Engineer: The surface this minibinder covers is a set of strands, with neighbouring loops and a short helical stretch, on an FHA domain-containing protein from Alphaproteobacteria.

The target sequence is: MTTLPEGFHHLHLELARESGHPDGDSHHGYDIVAPLTLDGHLDPVAWRADPHLCHVRRFRPDRDDAVGKLARRPGGQWYIDYGPGSADDEAGFRFNDERFVPGEYVSIREDDGEFHAFKVALVRPL

The starting binder, 66 residues long, is: MKEEYTLEEVREMIKEARKEYGPKNGKVLDQLLDFLKADAKDPKKFGKELVALLKLYINMEKERNQ

The two are predicted to dock like this:
Amino acid sequence: MTTLPEGFHHLHLELARESGHPDGDSHHGYDIVAPLTLDGHLDPVAWRADPHLCHVRRFRPDRDDAVGKLARRPGGQWYIDYGPGSADDEAGFRFNDERFVPGEYVSIREDDGEFHAFKVALVRPL
Amino acid sequence: MKEEYTLEEVREMIKEARKEYGPKNGKVLDQLLDFLKADAKDPKKFGKELVALLKLYINMEKERNQ
Repeated sequence: MTTLPEGFHHLHLELARESGHPDGDSHHGYDIVAPLTLDGHLDPVAWRADPHLCHVRRFRPDRDDAVGKLARRPGGQWYIDYGPGSADDEAGFRFNDERFVPGEYVSIREDDGEFHAFKVALVRPL
Repeated sequence: MKEEYTLEEVREMIKEARKEYGPKNGKVLDQLLDFLKADAKDPKKFGKELVALLKLYINMEKERNQ
């Protein structure tokens, strides 16, 4: 059986087509480890039970990778907490109640203050 | 898999992963370990779930570098 709690998935996201990236960018994106509901949304109940197991790795072609923890505002919006001293924590990276389905798209607000679309390239049960 | 791992055992896992994937790729694993230590109830002991997460990140690095 799996070692991680039931419902945990690995999600791989890659930047979709946008201005300046006519074919997207497979070297700009996120790897998320988090529990999903059966319909593909982040599961806030399962997250609250094991928040220490829920992490996001950000990768970019011109910067070192960074790991942050998956966190949630009191109003229910998800964000990525990259830890103390990071300009990219609570204010920079946010997303709504997105549905993670392979081949579909999700929106993440990045440190430029803008939402960018990311292709869900992989949804793998753990 | 063991039910618990010591910090020393986890550091050895990261050390071996760095030999395979180089010091640049090991940086993410160090960041992850620092997060896990900050959140752990006992920073000297790691449950099998935390070690499985670490191994998952090692595998992600392997897949990226292929």

Analyst: The binder lays its second and third helices across that surface. All structures here, and all verdicts on whether an edit strengthens, weakens or maintains binding, are computed rather than measured.

Engineer: With the start as our working design, what does F35Y do in the second helix?

Analyst: It is predicted to be tolerated, with no gain, so the binder keeps Phe35. That ring rests against the target's Val67, Gly68, Lys69, Tyr82 and Gly83. Tyrosine retains most of this packing and hydrogen-bonds to the backbone of Val67, Tyr82 and Gly83, perhaps just repaying the cost of taking its hydroxyl out of water.

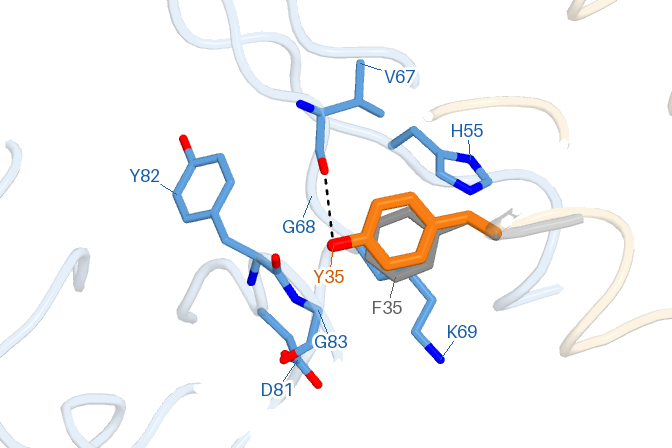
F35Y, with the old side chain gray, the new one orange, and target residues including Val67, Tyr82 and Gly83 blue. Dashes in these pictures mark polar contacts in a single prediction; the text follows the consensus of the predictions, so the two can differ.

Engineer: What about N25A, in the same helix?

Analyst: This is a better predicted binder and becomes the working design. Neither side chain makes lasting contact with the target. Elsewhere, binder Gln31 gains a hydrogen bond to the backbone of target Asp65, and binder Gln31 and Tyr57 settle against target Val67. Alanine favors helices, so it may help indirectly by steadying this one.

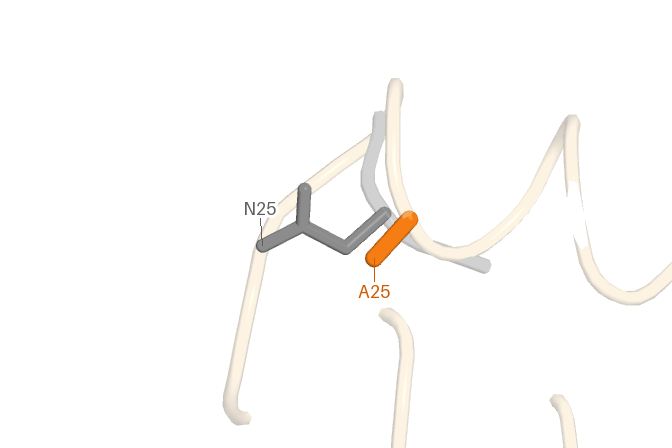
N25A, with no target residue near enough to be drawn.

Engineer: How does E61D fare in the third helix?

Analyst: The edit is predicted to be neutral and is not kept. Binder Glu61 forms a salt bridge with target Arg57 but lies near the like-charged target Asp65. The shorter aspartate keeps the bridge and avoids that neighbour, while binder Arg64 gains contacts with target Asp31 and Phe59, all without a net benefit.

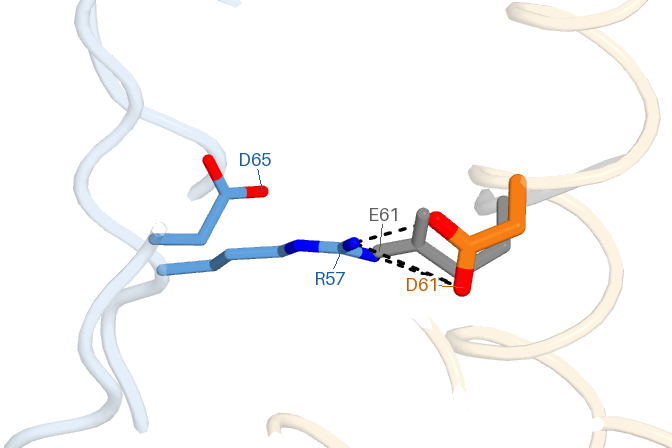
E61D beside target Arg57 and Asp65.

Engineer: And E61K at the same position?

Analyst: That is predicted to destabilize the complex, so binder Glu61 stays. Lysine pairs with target Asp65 but brings positive charge close to target Arg57. Taken with the aspartate trial, this suggests that Arg57 is the more important partner here.

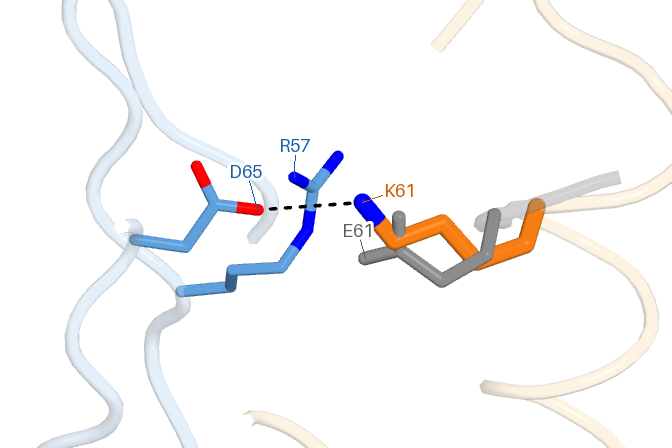
E61K with target Arg57 and Asp65.

Engineer: What happens with L56D, also in the third helix?

Analyst: It is predicted to be severely damaging and is dropped. Binder Leu56 sits against the nonpolar target residues Val33 and Leu126. Aspartate gains a hydrogen bond to target His10 and a salt bridge to target Arg124, but leaves Val33, and binder Phe35 and Tyr57 lose some packing too. The new polar bonds probably cannot pay for placing a charge on a greasy patch.

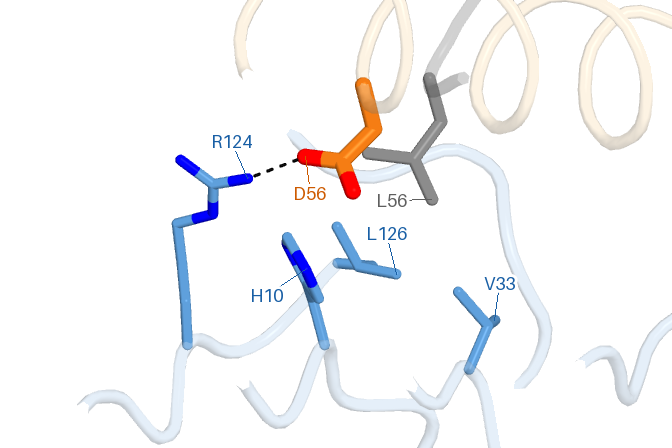
L56D among target His10, Val33, Arg124 and Leu126.

Engineer: One helical turn along, what does M60W do?

Analyst: Tryptophan is predicted to be tolerated, but no better, so the binder retains Met60. Both touch target His10 and Asp31, and the larger ring also reaches Val33 and Arg57. Losses elsewhere may offset that, including binder Leu56's contact with target Val33 and binder Glu63's salt bridge with target Arg124.

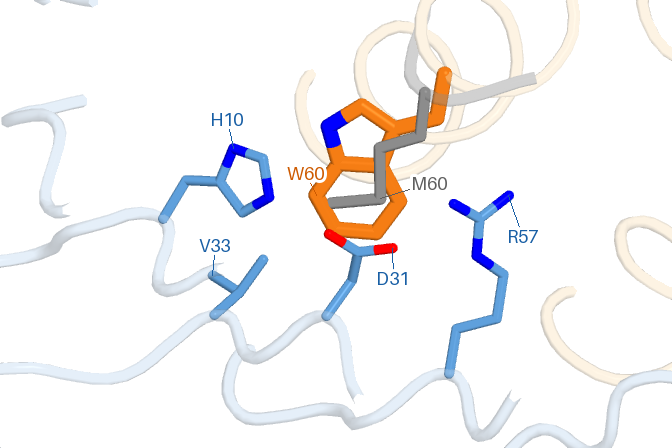
M60W with target His10, Asp31, Val33 and Arg57.

Engineer: How about E49L, earlier in that helix?

Analyst: The result is a far poorer predicted binder, and it is set aside. Binder Glu49 lies against target Leu53. The leucine variant cannot be placed reliably on the target, so there are no new contacts to explain the drop.

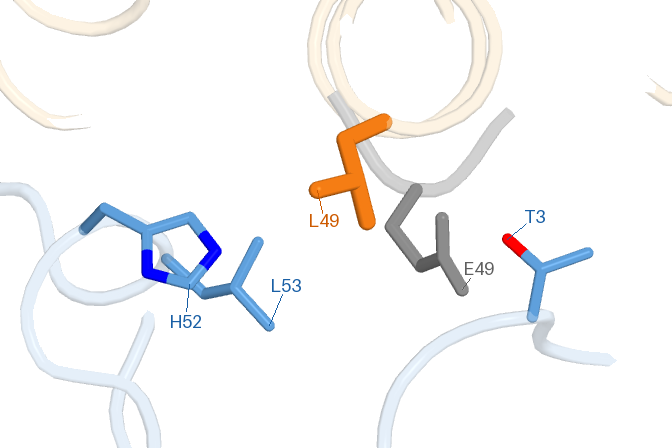
E49L with target Thr3, His52 and Leu53.

Engineer: What comes of L53P in the binder's third helix?

Analyst: Proline is predicted to be damaging, and the leucine stays. The binder's Leu53 nestles against the target's Val33, Leu53 and His55. Proline loses Val33, and the salt bridge from binder Glu61 to target Arg57 also goes. Lacking a backbone amide hydrogen, proline may distort the helix and shift contacts farther along it.

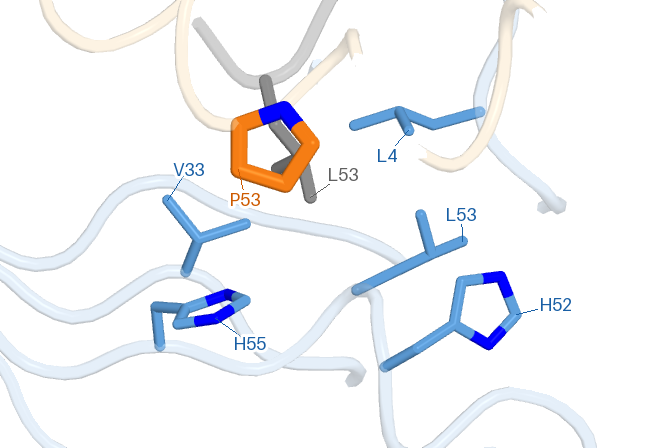
L53P with target residues including Val33, Leu53 and His55.

Engineer: Back in the second helix, what about A38K?

Analyst: It is predicted to stabilize the complex and joins N25A in the working design. Binder Ala38 has no persistent target contact, and lysine only grazes target Pro84, while binder Phe35 loses its contact with target Gly83. These small shifts do not explain the gain.

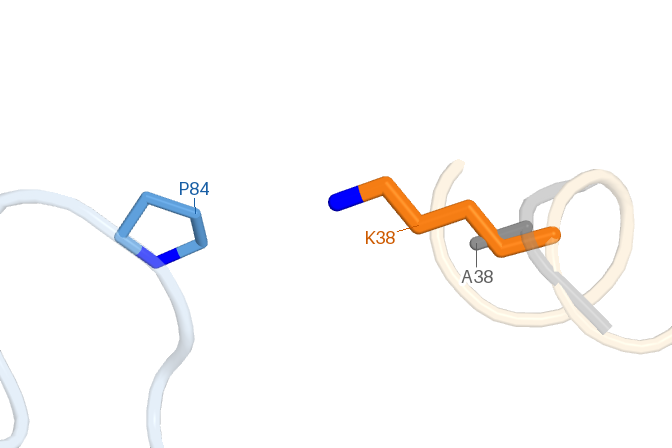
A38K near target Pro84.

Engineer: What does F35Y do on this background?

Analyst: Here it is predicted to be strongly damaging and is not adopted. Binder Phe35 now contacts target His55, Val67, Gly68, Lys69 and Tyr82. Tyrosine gives up Val67 and Tyr82 and hydrogen-bonds to the backbone of target Asp81. The same edit is neutral without N25A and A38K, so the hydroxyl's effect seems to depend on how the ring is seated.

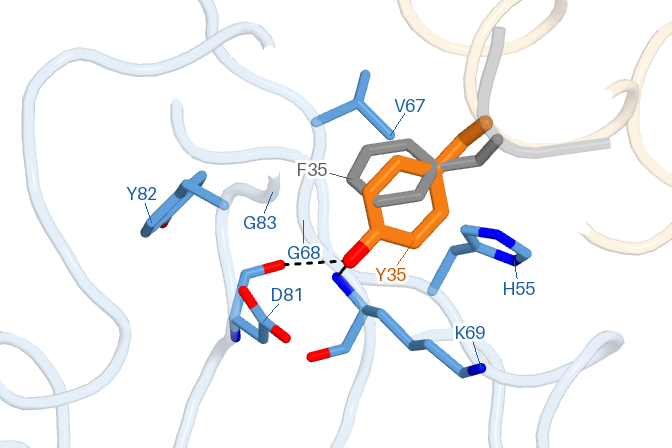
F35Y with target residues including His55, Val67, Asp81 and Tyr82.

Engineer: And F35M?

Analyst: Methionine gives a poorer predicted binder, so the working design keeps Phe35. It holds on to target His55, Val67, Gly68 and Lys69 but loses Tyr82, and binder Leu32 parts from target Val67. A flexible chain probably fills this site less well than a flat ring.

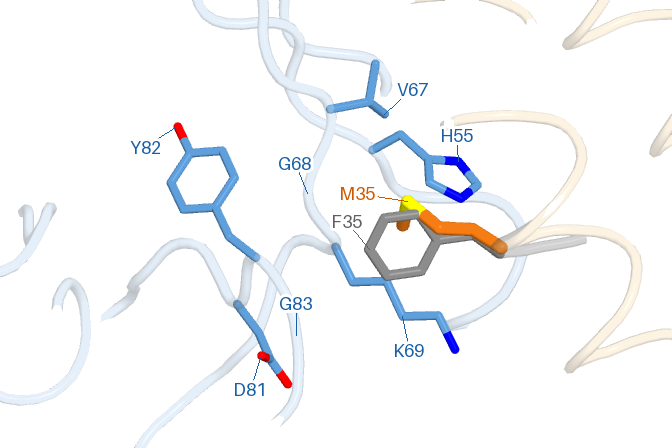
F35M with target residues including His55, Val67, Lys69 and Tyr82.

Engineer: What is the effect of Q31N, a turn earlier?

Analyst: It is predicted to destabilize the complex greatly, and binder Gln31 remains. Glutamine hydrogen-bonds to the backbone of target Asp65 and Val67. Asparagine still touches Val67 but makes neither bond, and binder Val28 loses contact with target Arg57. With one carbon less, the side chain apparently cannot put its amide within reach.

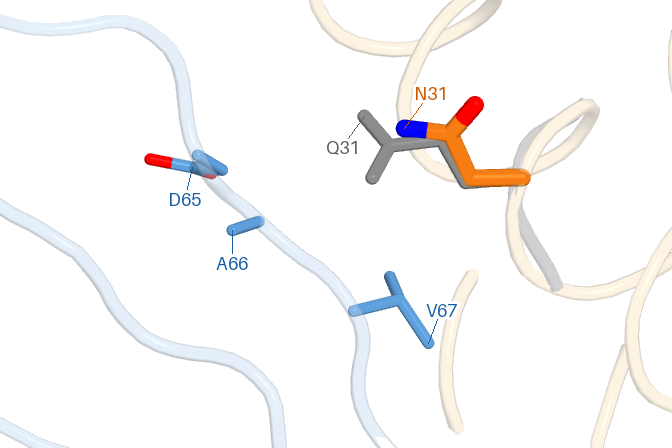
Q31N beside target Asp65, Ala66 and Val67.

Engineer: How does R64W fare, near the end of the third helix?

Analyst: This variant is a much poorer predicted binder and is discarded. Binder Arg64 forms a salt bridge with target Asp65, despite lying near target Arg57. Tryptophan instead rests on target His12 and Leu122, and binder Ala52 loses target Thr3. The new packing seems a poor substitute for the charge pair.

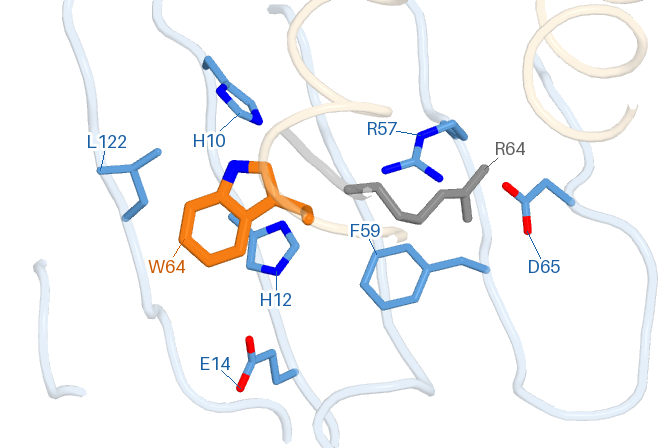
R64W with target residues including His12, Arg57, Asp65 and Leu122.

Engineer: What about L50A in the same helix?

Analyst: That edit is predicted to be advantageous and is carried forward with N25A and A38K. Binder Leu50 only brushes target His52 and Leu53, and alanine keeps a faint contact with the latter. Removing bulk that does little may let the helix settle, though the contacts show no clear cause.

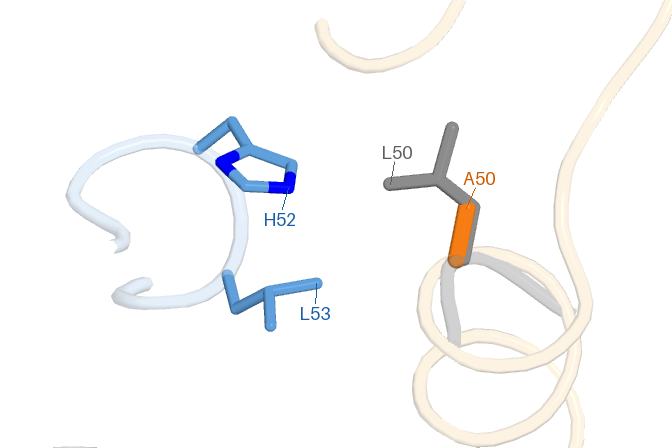
L50A near target His52 and Leu53.

Engineer: Returning to the second helix, what does Q31F do?

Analyst: Phenylalanine is predicted to be highly damaging, so the working design is unchanged. The ring touches target Val67 but cannot make binder Gln31's hydrogen bonds to the backbone of target Asp65 and Val67. As with asparagine, packing alone appears insufficient.

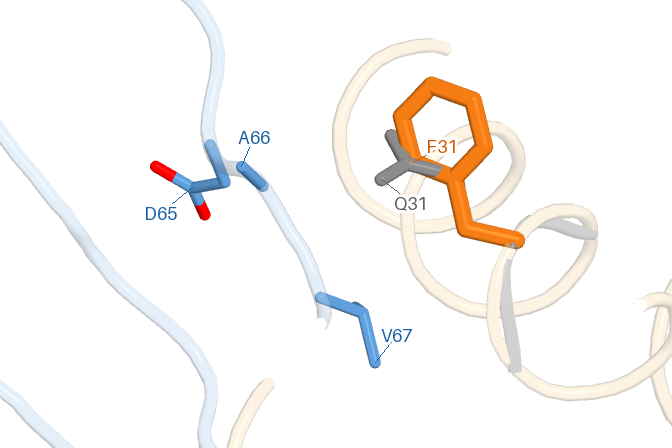
Q31F beside target Asp65, Ala66 and Val67.

Engineer: And next door, L32F?

Analyst: It is predicted to destabilize the complex sharply, and the binder keeps Leu32. Both side chains lie against target His55 and Val67, but with phenylalanine, binder Tyr57 shifts from Val67 to His55. The larger ring may crowd its neighbours, although the contacts only partly account for so large a drop.

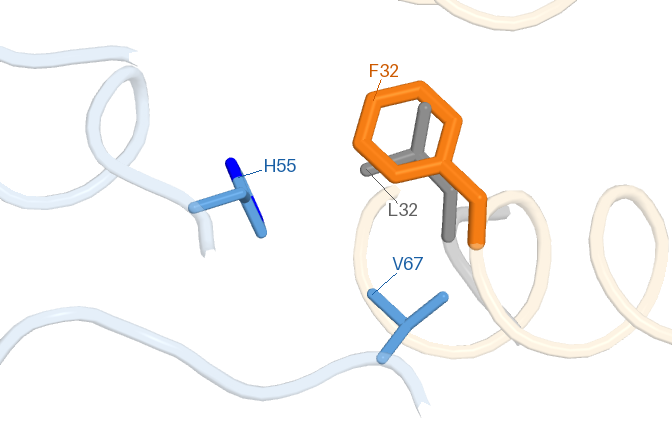
L32F with target His55 and Val67.

Engineer: Which design comes out best overall?

Analyst: The one carrying N25A, A38K and L50A, a far better predicted binder than the start.

Its sequence is: MKEEYTLEEVREMIKEARKEYGPKAGKVLDQLLDFLKKDAKDPKKFGKEAVALLKLYINMEKERNQ

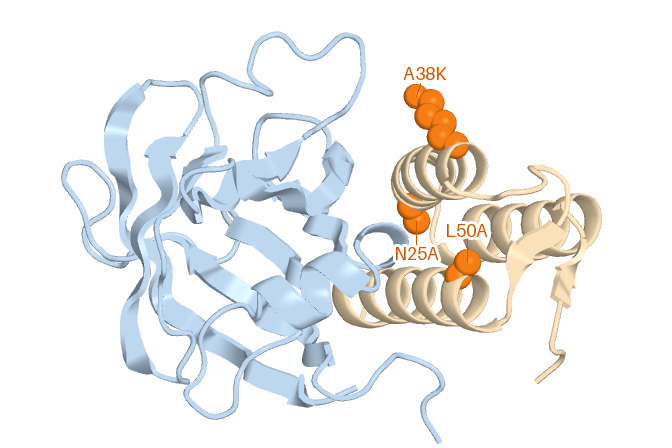
The whole final complex, with the target pale blue, the binder pale orange, and the side chains changed by N25A, A38K and L50A as orange spheres.

Engineer: So what does this target want from a binder?

Analyst: The predictions favor a closely fitted nonpolar centre. On the binder's second helix, that means Leu32 and Phe35 over target His55 and Val67. On the third, it means Leu53 and Leu56 around target Val33, with methionine or tryptophan acceptable at position 60.

Around that centre, they favor polar groups with suitable reach and charge: binder Gln31 for the backbone of target Asp65 and Val67, an acidic residue at binder position 61 for target Arg57, and binder Arg64 for target Asp65. They also favor keeping binder Glu49, for unclear reasons. The predicted gains come from the binder's Ala25, Lys38 and Ala50, which touch the target lightly or not at all.

On the binder, the predictions argue against an acid at 56, a positive charge at 61, proline at 53, and aromatic bulk at 31, 32 or 64. They also disfavor shortening Gln31 or trading Phe35 for methionine, and tyrosine there ranges from neutral to strongly damaging, depending on the rest of the binder.